Student: What is the target, and where is its binding site?

Tutor: It is an adhesin from Enterobacterales, possibly just one domain. The site combines a lysine-rich helix, a partly hydrophobic loop and a C-terminal arginine. All structures and binding effects here are computed, so they may be mistaken.

Student: The target sequence is MLAGIILPGKKVPNVSTGIISESVAFSTKQLDKKFKHAADFDVTTTRKNGDTIAEYQTAIKSHLDNKTTYEHGTYLLVPESKVFFNPQTNNVVVVDKSGNFVSGWKLDPQTKQYENFINNGTLR

The starting design, a 64-residue minibinder, is QQLSKKGYRRLAKRLKKILKRVLRRLYRREFGQEGVRPVDDAFEYFDNPENDDNLLELYRRFMQ

Modelled complex:
Amino acid sequence: MLAGIILPGKKVPNVSTGIISESVAFSTKQLDKKFKHAADFDVTTTRKNGDTIAEYQTAIKSHLDNKTTYEHGTYLLVPESKVFFNPQTNNVVVVDKSGNFVSGWKLDPQTKQYENFINNGTLR
Amino acid sequence: QQLSKKGYRRLAKRLKKILKRVLRRLYRREFGQEGVRPVDDAFEYFDNPENDDNLLELYRRFMQ
């Protein structure tokens, strides 16, 4: 299966294994705090426990390693963060400058947030 | 600047409360009540003391 089209001016993350999710650190505390977004990544249970937290982490890793996911922009409220956007799902995953998972959710393409993010690389 | 670890954490907690309050007001003014949720979501990241350096940098950028 061929990789998707790489847009001009976009950077592909430089990782030694070629797997983006292996360069990202996940804390149980942060996954717990962000589990409210799990449905955006097809984790449809509302029950939060060790198993569903692990399922959520797996879903985030799948997003990061999806071939159509690419690095675009920065999350304004987390300085120097990186945003990994998937144009097929409209999901984003945010990673801080040290490689720690911050958050992820599905963007609404009918909002100014989406327009600003796509056009300017500023996620707010 | 040489703050103790506990002193640094107390500073970060104080600045977090101030900055969150300011940003909630600004986002509410610009985007209405729905604009407050993104600020609250972002500040859950700053509840973790490992992220205090990033919080202080955010404070510097917005409150300078």

What does Asn48Asp do in the first round?

Tutor: The binder's Asn48 sits in a loop, with no lasting target contact. The variant is expected to be a weaker binder. It has no reliable docked position, so contacts cannot explain why.

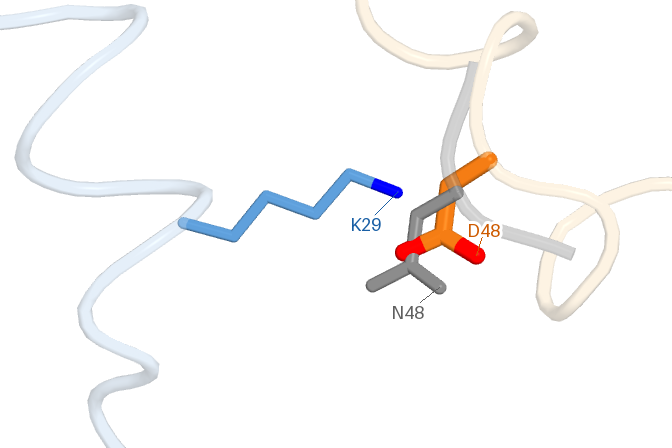
Asn48Asp near the target's Lys29, with the old side chain gray, the new one orange and target residues blue. Only one of the repeated predictions is pictured each time, with dashes for its possible hydrogen bonds; the text counts only contacts that most of the models share.

Student: And Leu58Ile, in helix 3?

Tutor: Leu58 rests against the target's Leu77 and Pro79. We expect a much weaker binder, and its placement becomes uncertain. Isoleucine branches closer to the backbone, which may spoil the fit.

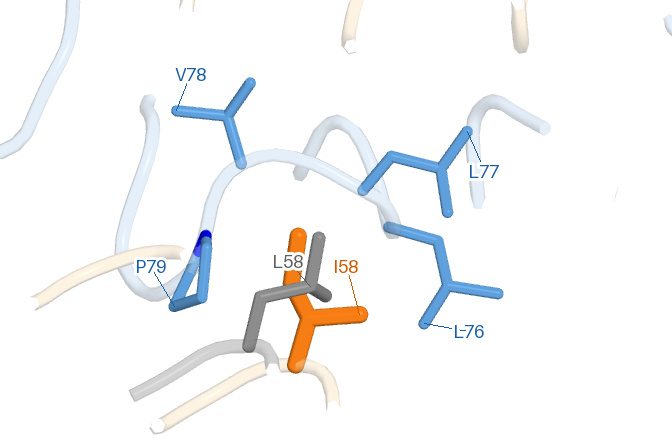
Leu58Ile beside the target's Leu76, Leu77, Val78 and Pro79.

Student: What about Leu26Glu, in helix 1?

Tutor: Leu26 has no steady partner on the target. This replacement is expected to give a stronger binder and becomes the baseline. Glu26 has no partner either, though the binder's Phe31 now reaches the target's Gln113. The benefit may be indirect, perhaps from offsetting helix 1's many positive charges.

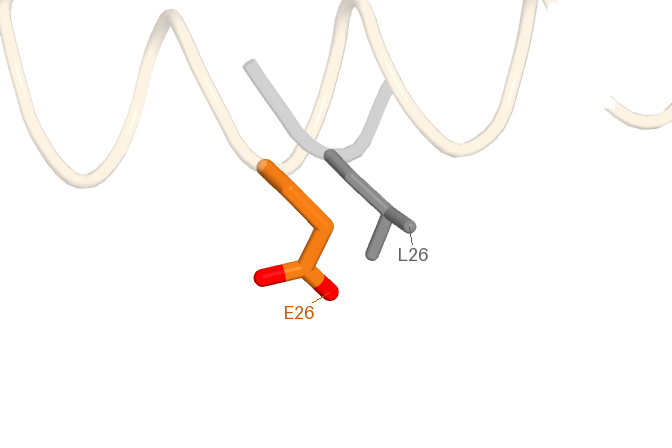
Leu26Glu, with no target residue close enough to draw.

Student: What happens with Glu30Lys?

Tutor: Glu30, in helix 1, forms a salt bridge with the target's Arg124. A far weaker binder is expected, with no dependable pose. Reversing the charge probably turns attraction into repulsion.

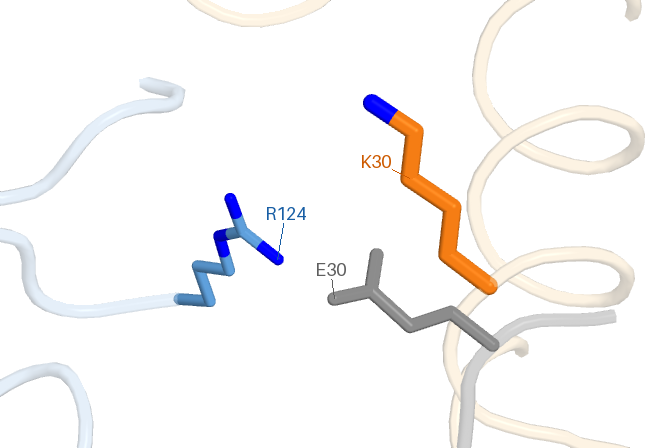
Glu30Lys laid onto the earlier design's pose, beside the target's Arg124.

Student: And Ala42Ile, in helix 2?

Tutor: Ala42 nestles against the target's Tyr75 and Leu77. The design is expected to be a much weaker binder. Ile42 also reaches the target's Val78, and the binder's Arg61 pairs with the target's Glu80, but the binder's Phe62 loses the target's Leu76 and Leu77. The extra bulk seems to displace neighboring packing.

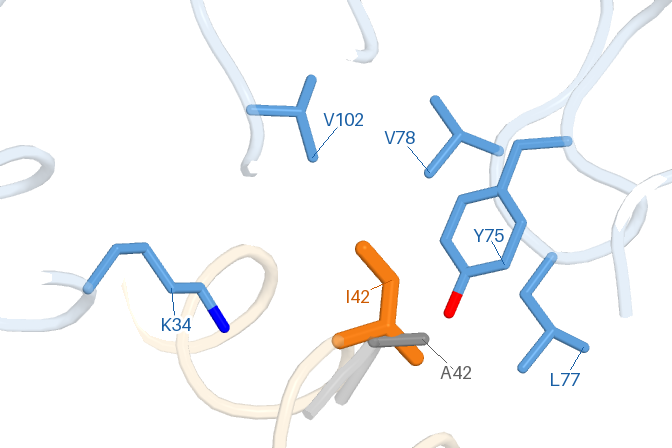
Ala42Ile among the target's Tyr75, Leu77, Val78 and Val102.

Student: How does Phe46Val fare?

Tutor: Phe46, in helix 2, only grazes the target's Leu77. The expectation is a far weaker binder, and no trustworthy pose emerges. So light a contact hardly explains that; the ring may support the binder's own fold.

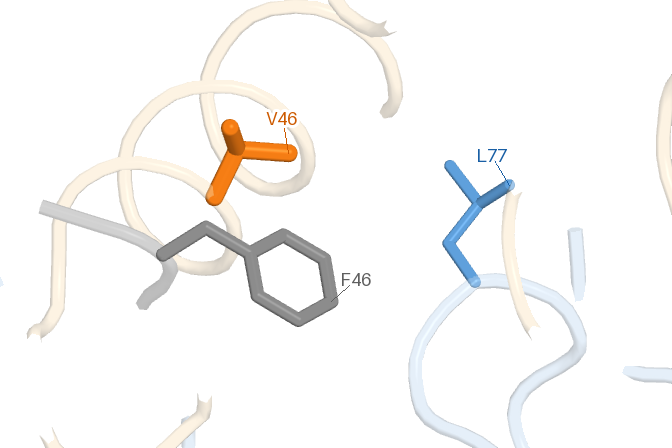
Phe46Val laid onto the earlier design's pose, near the target's Leu77.

Student: What about Arg61Gln, in helix 3?

Tutor: In this baseline, Arg61 brushes the target's Pro79 and Glu80. Expected binding is about the same, so the baseline stays. Gln61 still skims Pro79, and apparently little is lost.

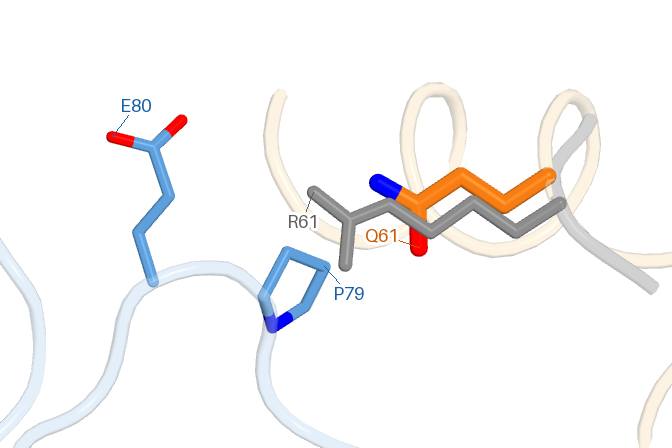
Arg61Gln beside the target's Pro79 and Glu80.

Student: And Asn48Asp, now with Glu26 present?

Tutor: Asn48 still lacks a steady target contact. This time a stronger binder is expected, and it becomes the baseline. Asp48 forms a salt bridge with the target's Lys29. The binder's Tyr45 gains the target's Gln30, while the binder's Asp47 loses its bridge to the target's Lys33. The new pairing may help, but given round one, the benefit appears to depend on Glu26.

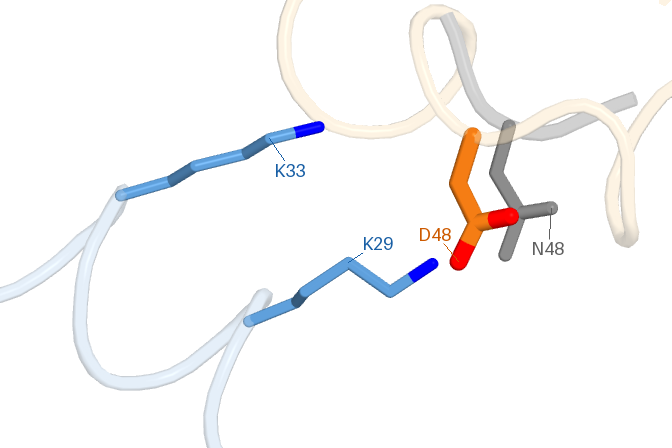
Asn48Asp near the target's Lys29 and Lys33.

Student: What does Glu57Leu do?

Tutor: Glu57, in helix 3, lies against the target's Pro79. The variant is expected to be a weaker binder. Leu57 keeps that contact, and the binder's Arg61 gains the target's Leu76, so contacts leave this unexplained. Perhaps an acid better suits the target's nearby Lys97.

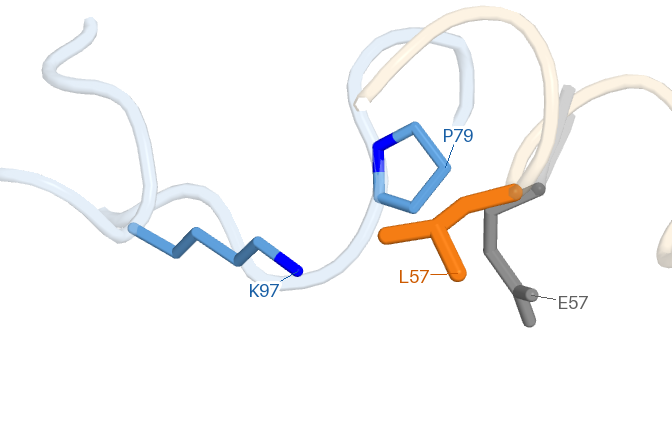
Glu57Leu near the target's Pro79 and Lys97.

Student: And Tyr45Met, in helix 2?

Tutor: Tyr45 touches the target's Gln30, Val78, Asp96 and Val102, and hydrogen-bonds to Asp96. Methionine is expected to make a weaker binder. It merely brushes the target's Lys33 and Val78. The binder's Leu23 and Tyr27 also lose the target's Leu77, and its Glu57 loses the target's Pro79. Tyrosine's ring and hydroxyl probably anchor this region.

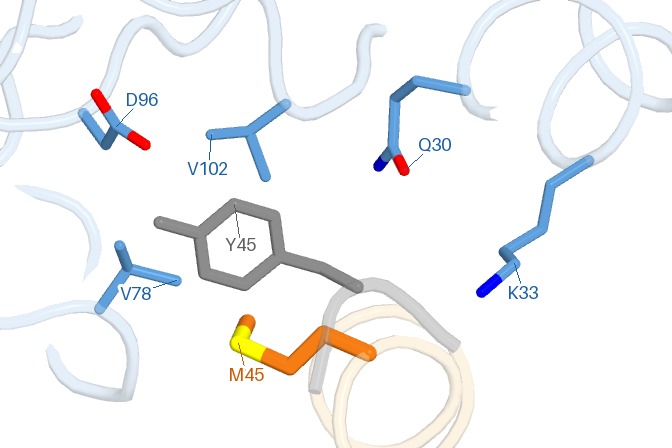
Tyr45Met among the target's Gln30, Lys33, Val78, Asp96 and Val102.

Student: How about Leu58Ser?

Tutor: Leu58 still leans on the target's Leu77 and Pro79. With serine, a much weaker binder is expected. Ser58 touches both and even hydrogen-bonds to Leu77's backbone. Taken with the isoleucine result, this suggests that leucine's size and shape both matter.

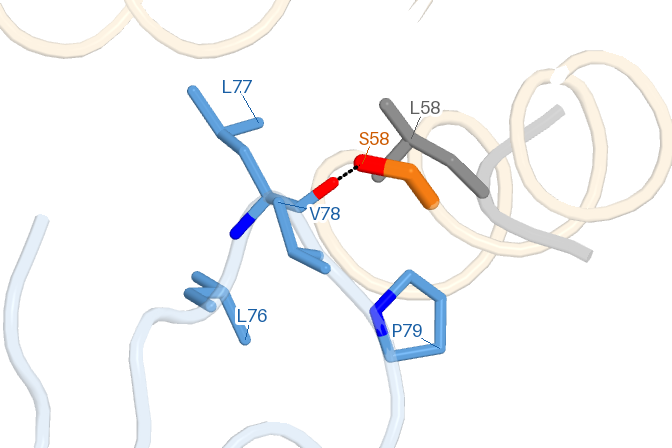
Leu58Ser beside the target's Leu76, Leu77, Val78 and Pro79.

Student: What comes of Phe31Leu, in helix 1?

Tutor: Phe31 contacts the target's Lys112, Gln113 and Arg124. The variant is expected to bind about equally well and is not kept. Leu31 retains Lys112 and Arg124, while the binder's Glu34 and Arg61 gain the target's Thr111 and Glu80, respectively. A hydrophobic side chain without a ring seems sufficient.

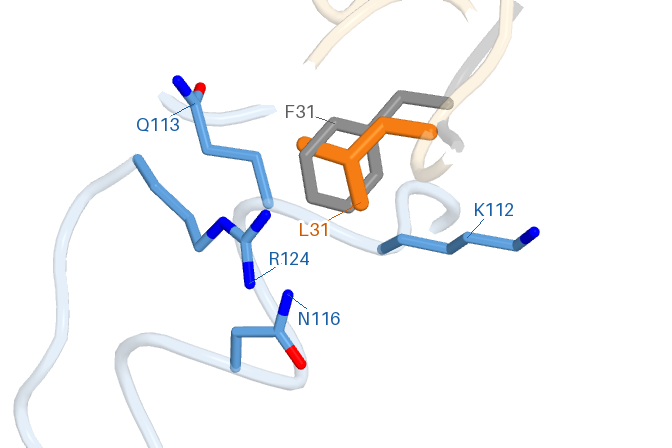
Phe31Leu near the target's Lys112, Gln113 and Arg124.

Student: And Asp41Glu, in helix 2?

Tutor: Asp41 forms salt bridges with the target's Lys34 and Lys36, and hydrogen bonds with its His37, Ser103 and Lys34 backbone. Expected binding hardly changes, and the baseline stands. Glu41 preserves all these contacts, suggesting room for either acid.

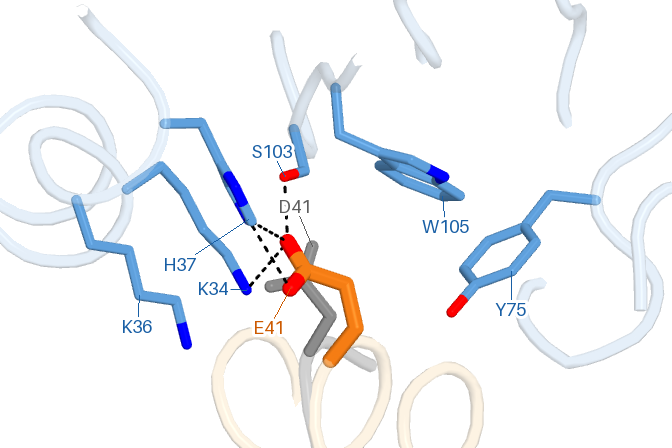
Asp41Glu among the target's Lys34, Lys36, His37 and Ser103.

Student: What about Pro38Ile?

Tutor: Pro38, in helix 2, lies against the target's Tyr75 and Arg124, with a backbone hydrogen bond to Tyr75. The result is expected to be a stronger binder and becomes the baseline. Ile38 only skims the target's Tyr75, Gln113 and Arg124. The binder's Asp47 regains the target's Lys33, but its Leu23, Phe31 and Val39 each lose a contact. That does not clearly explain the gain; removing proline may relax the helix.

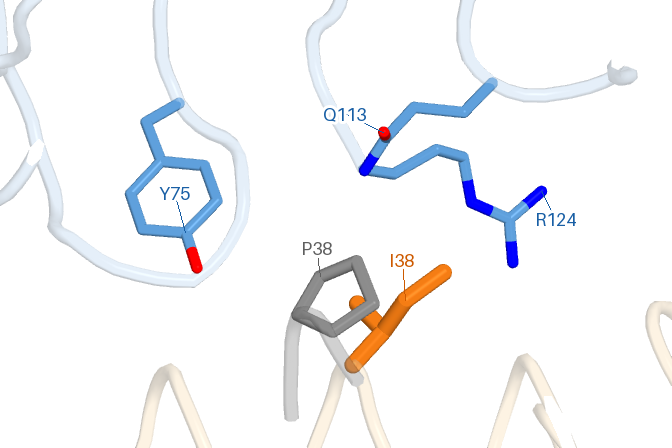
Pro38Ile near the target's Tyr75, Gln113 and Arg124.

Student: And Arg61Gln on this baseline?

Tutor: Arg61 now has a salt bridge with the target's Glu80. Again, no real change in binding is expected, so arginine stays. Gln61 just grazes the target's Pro79, implying that the bridge contributes little.

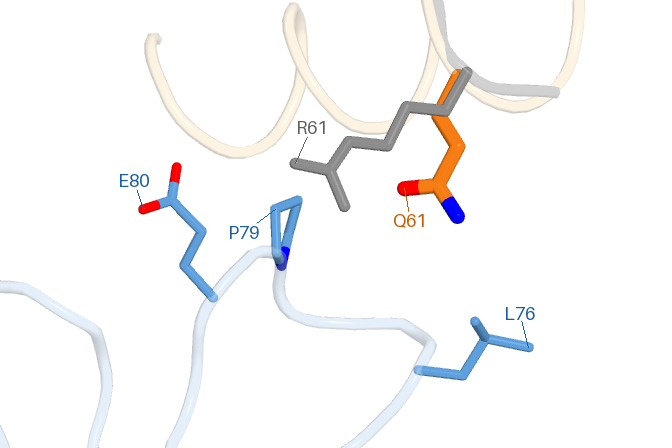
Arg61Gln near the target's Leu76, Pro79 and Glu80.

Student: How does Glu30Lys fare here?

Tutor: Glu30 still pairs with the target's Arg124. The variant is expected to be a far weaker binder. Lys30 finds no lasting partner, and the binder's Tyr27, Phe31 and Asp47 lose the target's Arg124, Lys112 and Lys33, respectively. As before, the charge reversal is the likely cause.

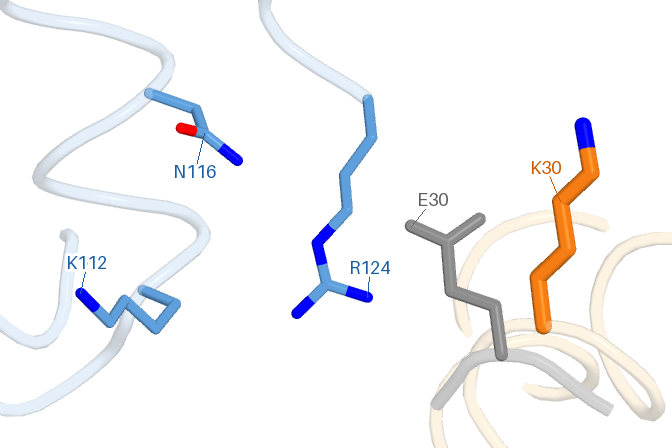
Glu30Lys near the target's Lys112, Asn116 and Arg124.

Student: Which design is best overall?

Tutor: The one carrying Leu26Glu, Pro38Ile and Asn48Asp. It is expected to be a much stronger binder than the start, with a confidently predicted interface.

Its sequence is QQLSKKGYRRLAKRLKKILKRVLRREYRREFGQEGVRIVDDAFEYFDDPENDDNLLELYRRFMQ

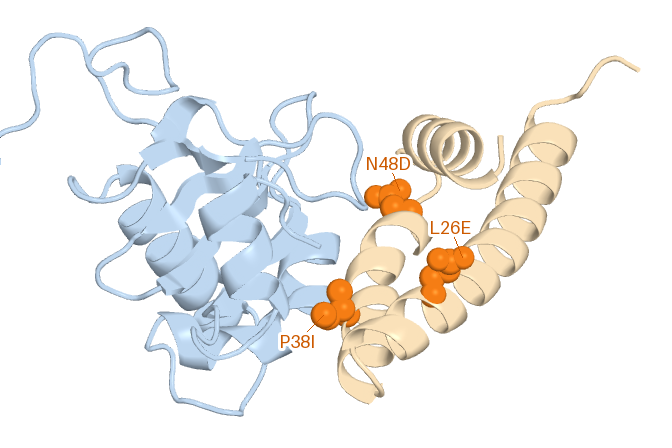
The whole final complex, with the target pale blue, the binder pale orange and side chains differing from the start as orange spheres.

Student: So what does this target want from a binder?

Tutor: The predictions favor acids facing its positive residues: binder Glu30 at target Arg124, and either acid at binder position 41 for target Lys34 and Lys36. The binder's Glu44 and Asp47 also pair with lysines, though neither is varied here.

Around the target's Tyr75 to Pro79 loop, they favor a close fit from the binder's small Ala42, its Leu58 and its Tyr45, which also hydrogen-bonds to target Asp96. The binder's Tyr27 and Phe62 add untested packing against target Leu77.

Elsewhere on the binder, they favor Glu26, Asp48 alongside it, Ile38, Phe46 and Glu57, while position 31 tolerates leucine and 61 glutamine. They argue against a positive charge at 30, bulk at 42, losing the rings at 45 or 46, and shrinking or reshaping Leu58.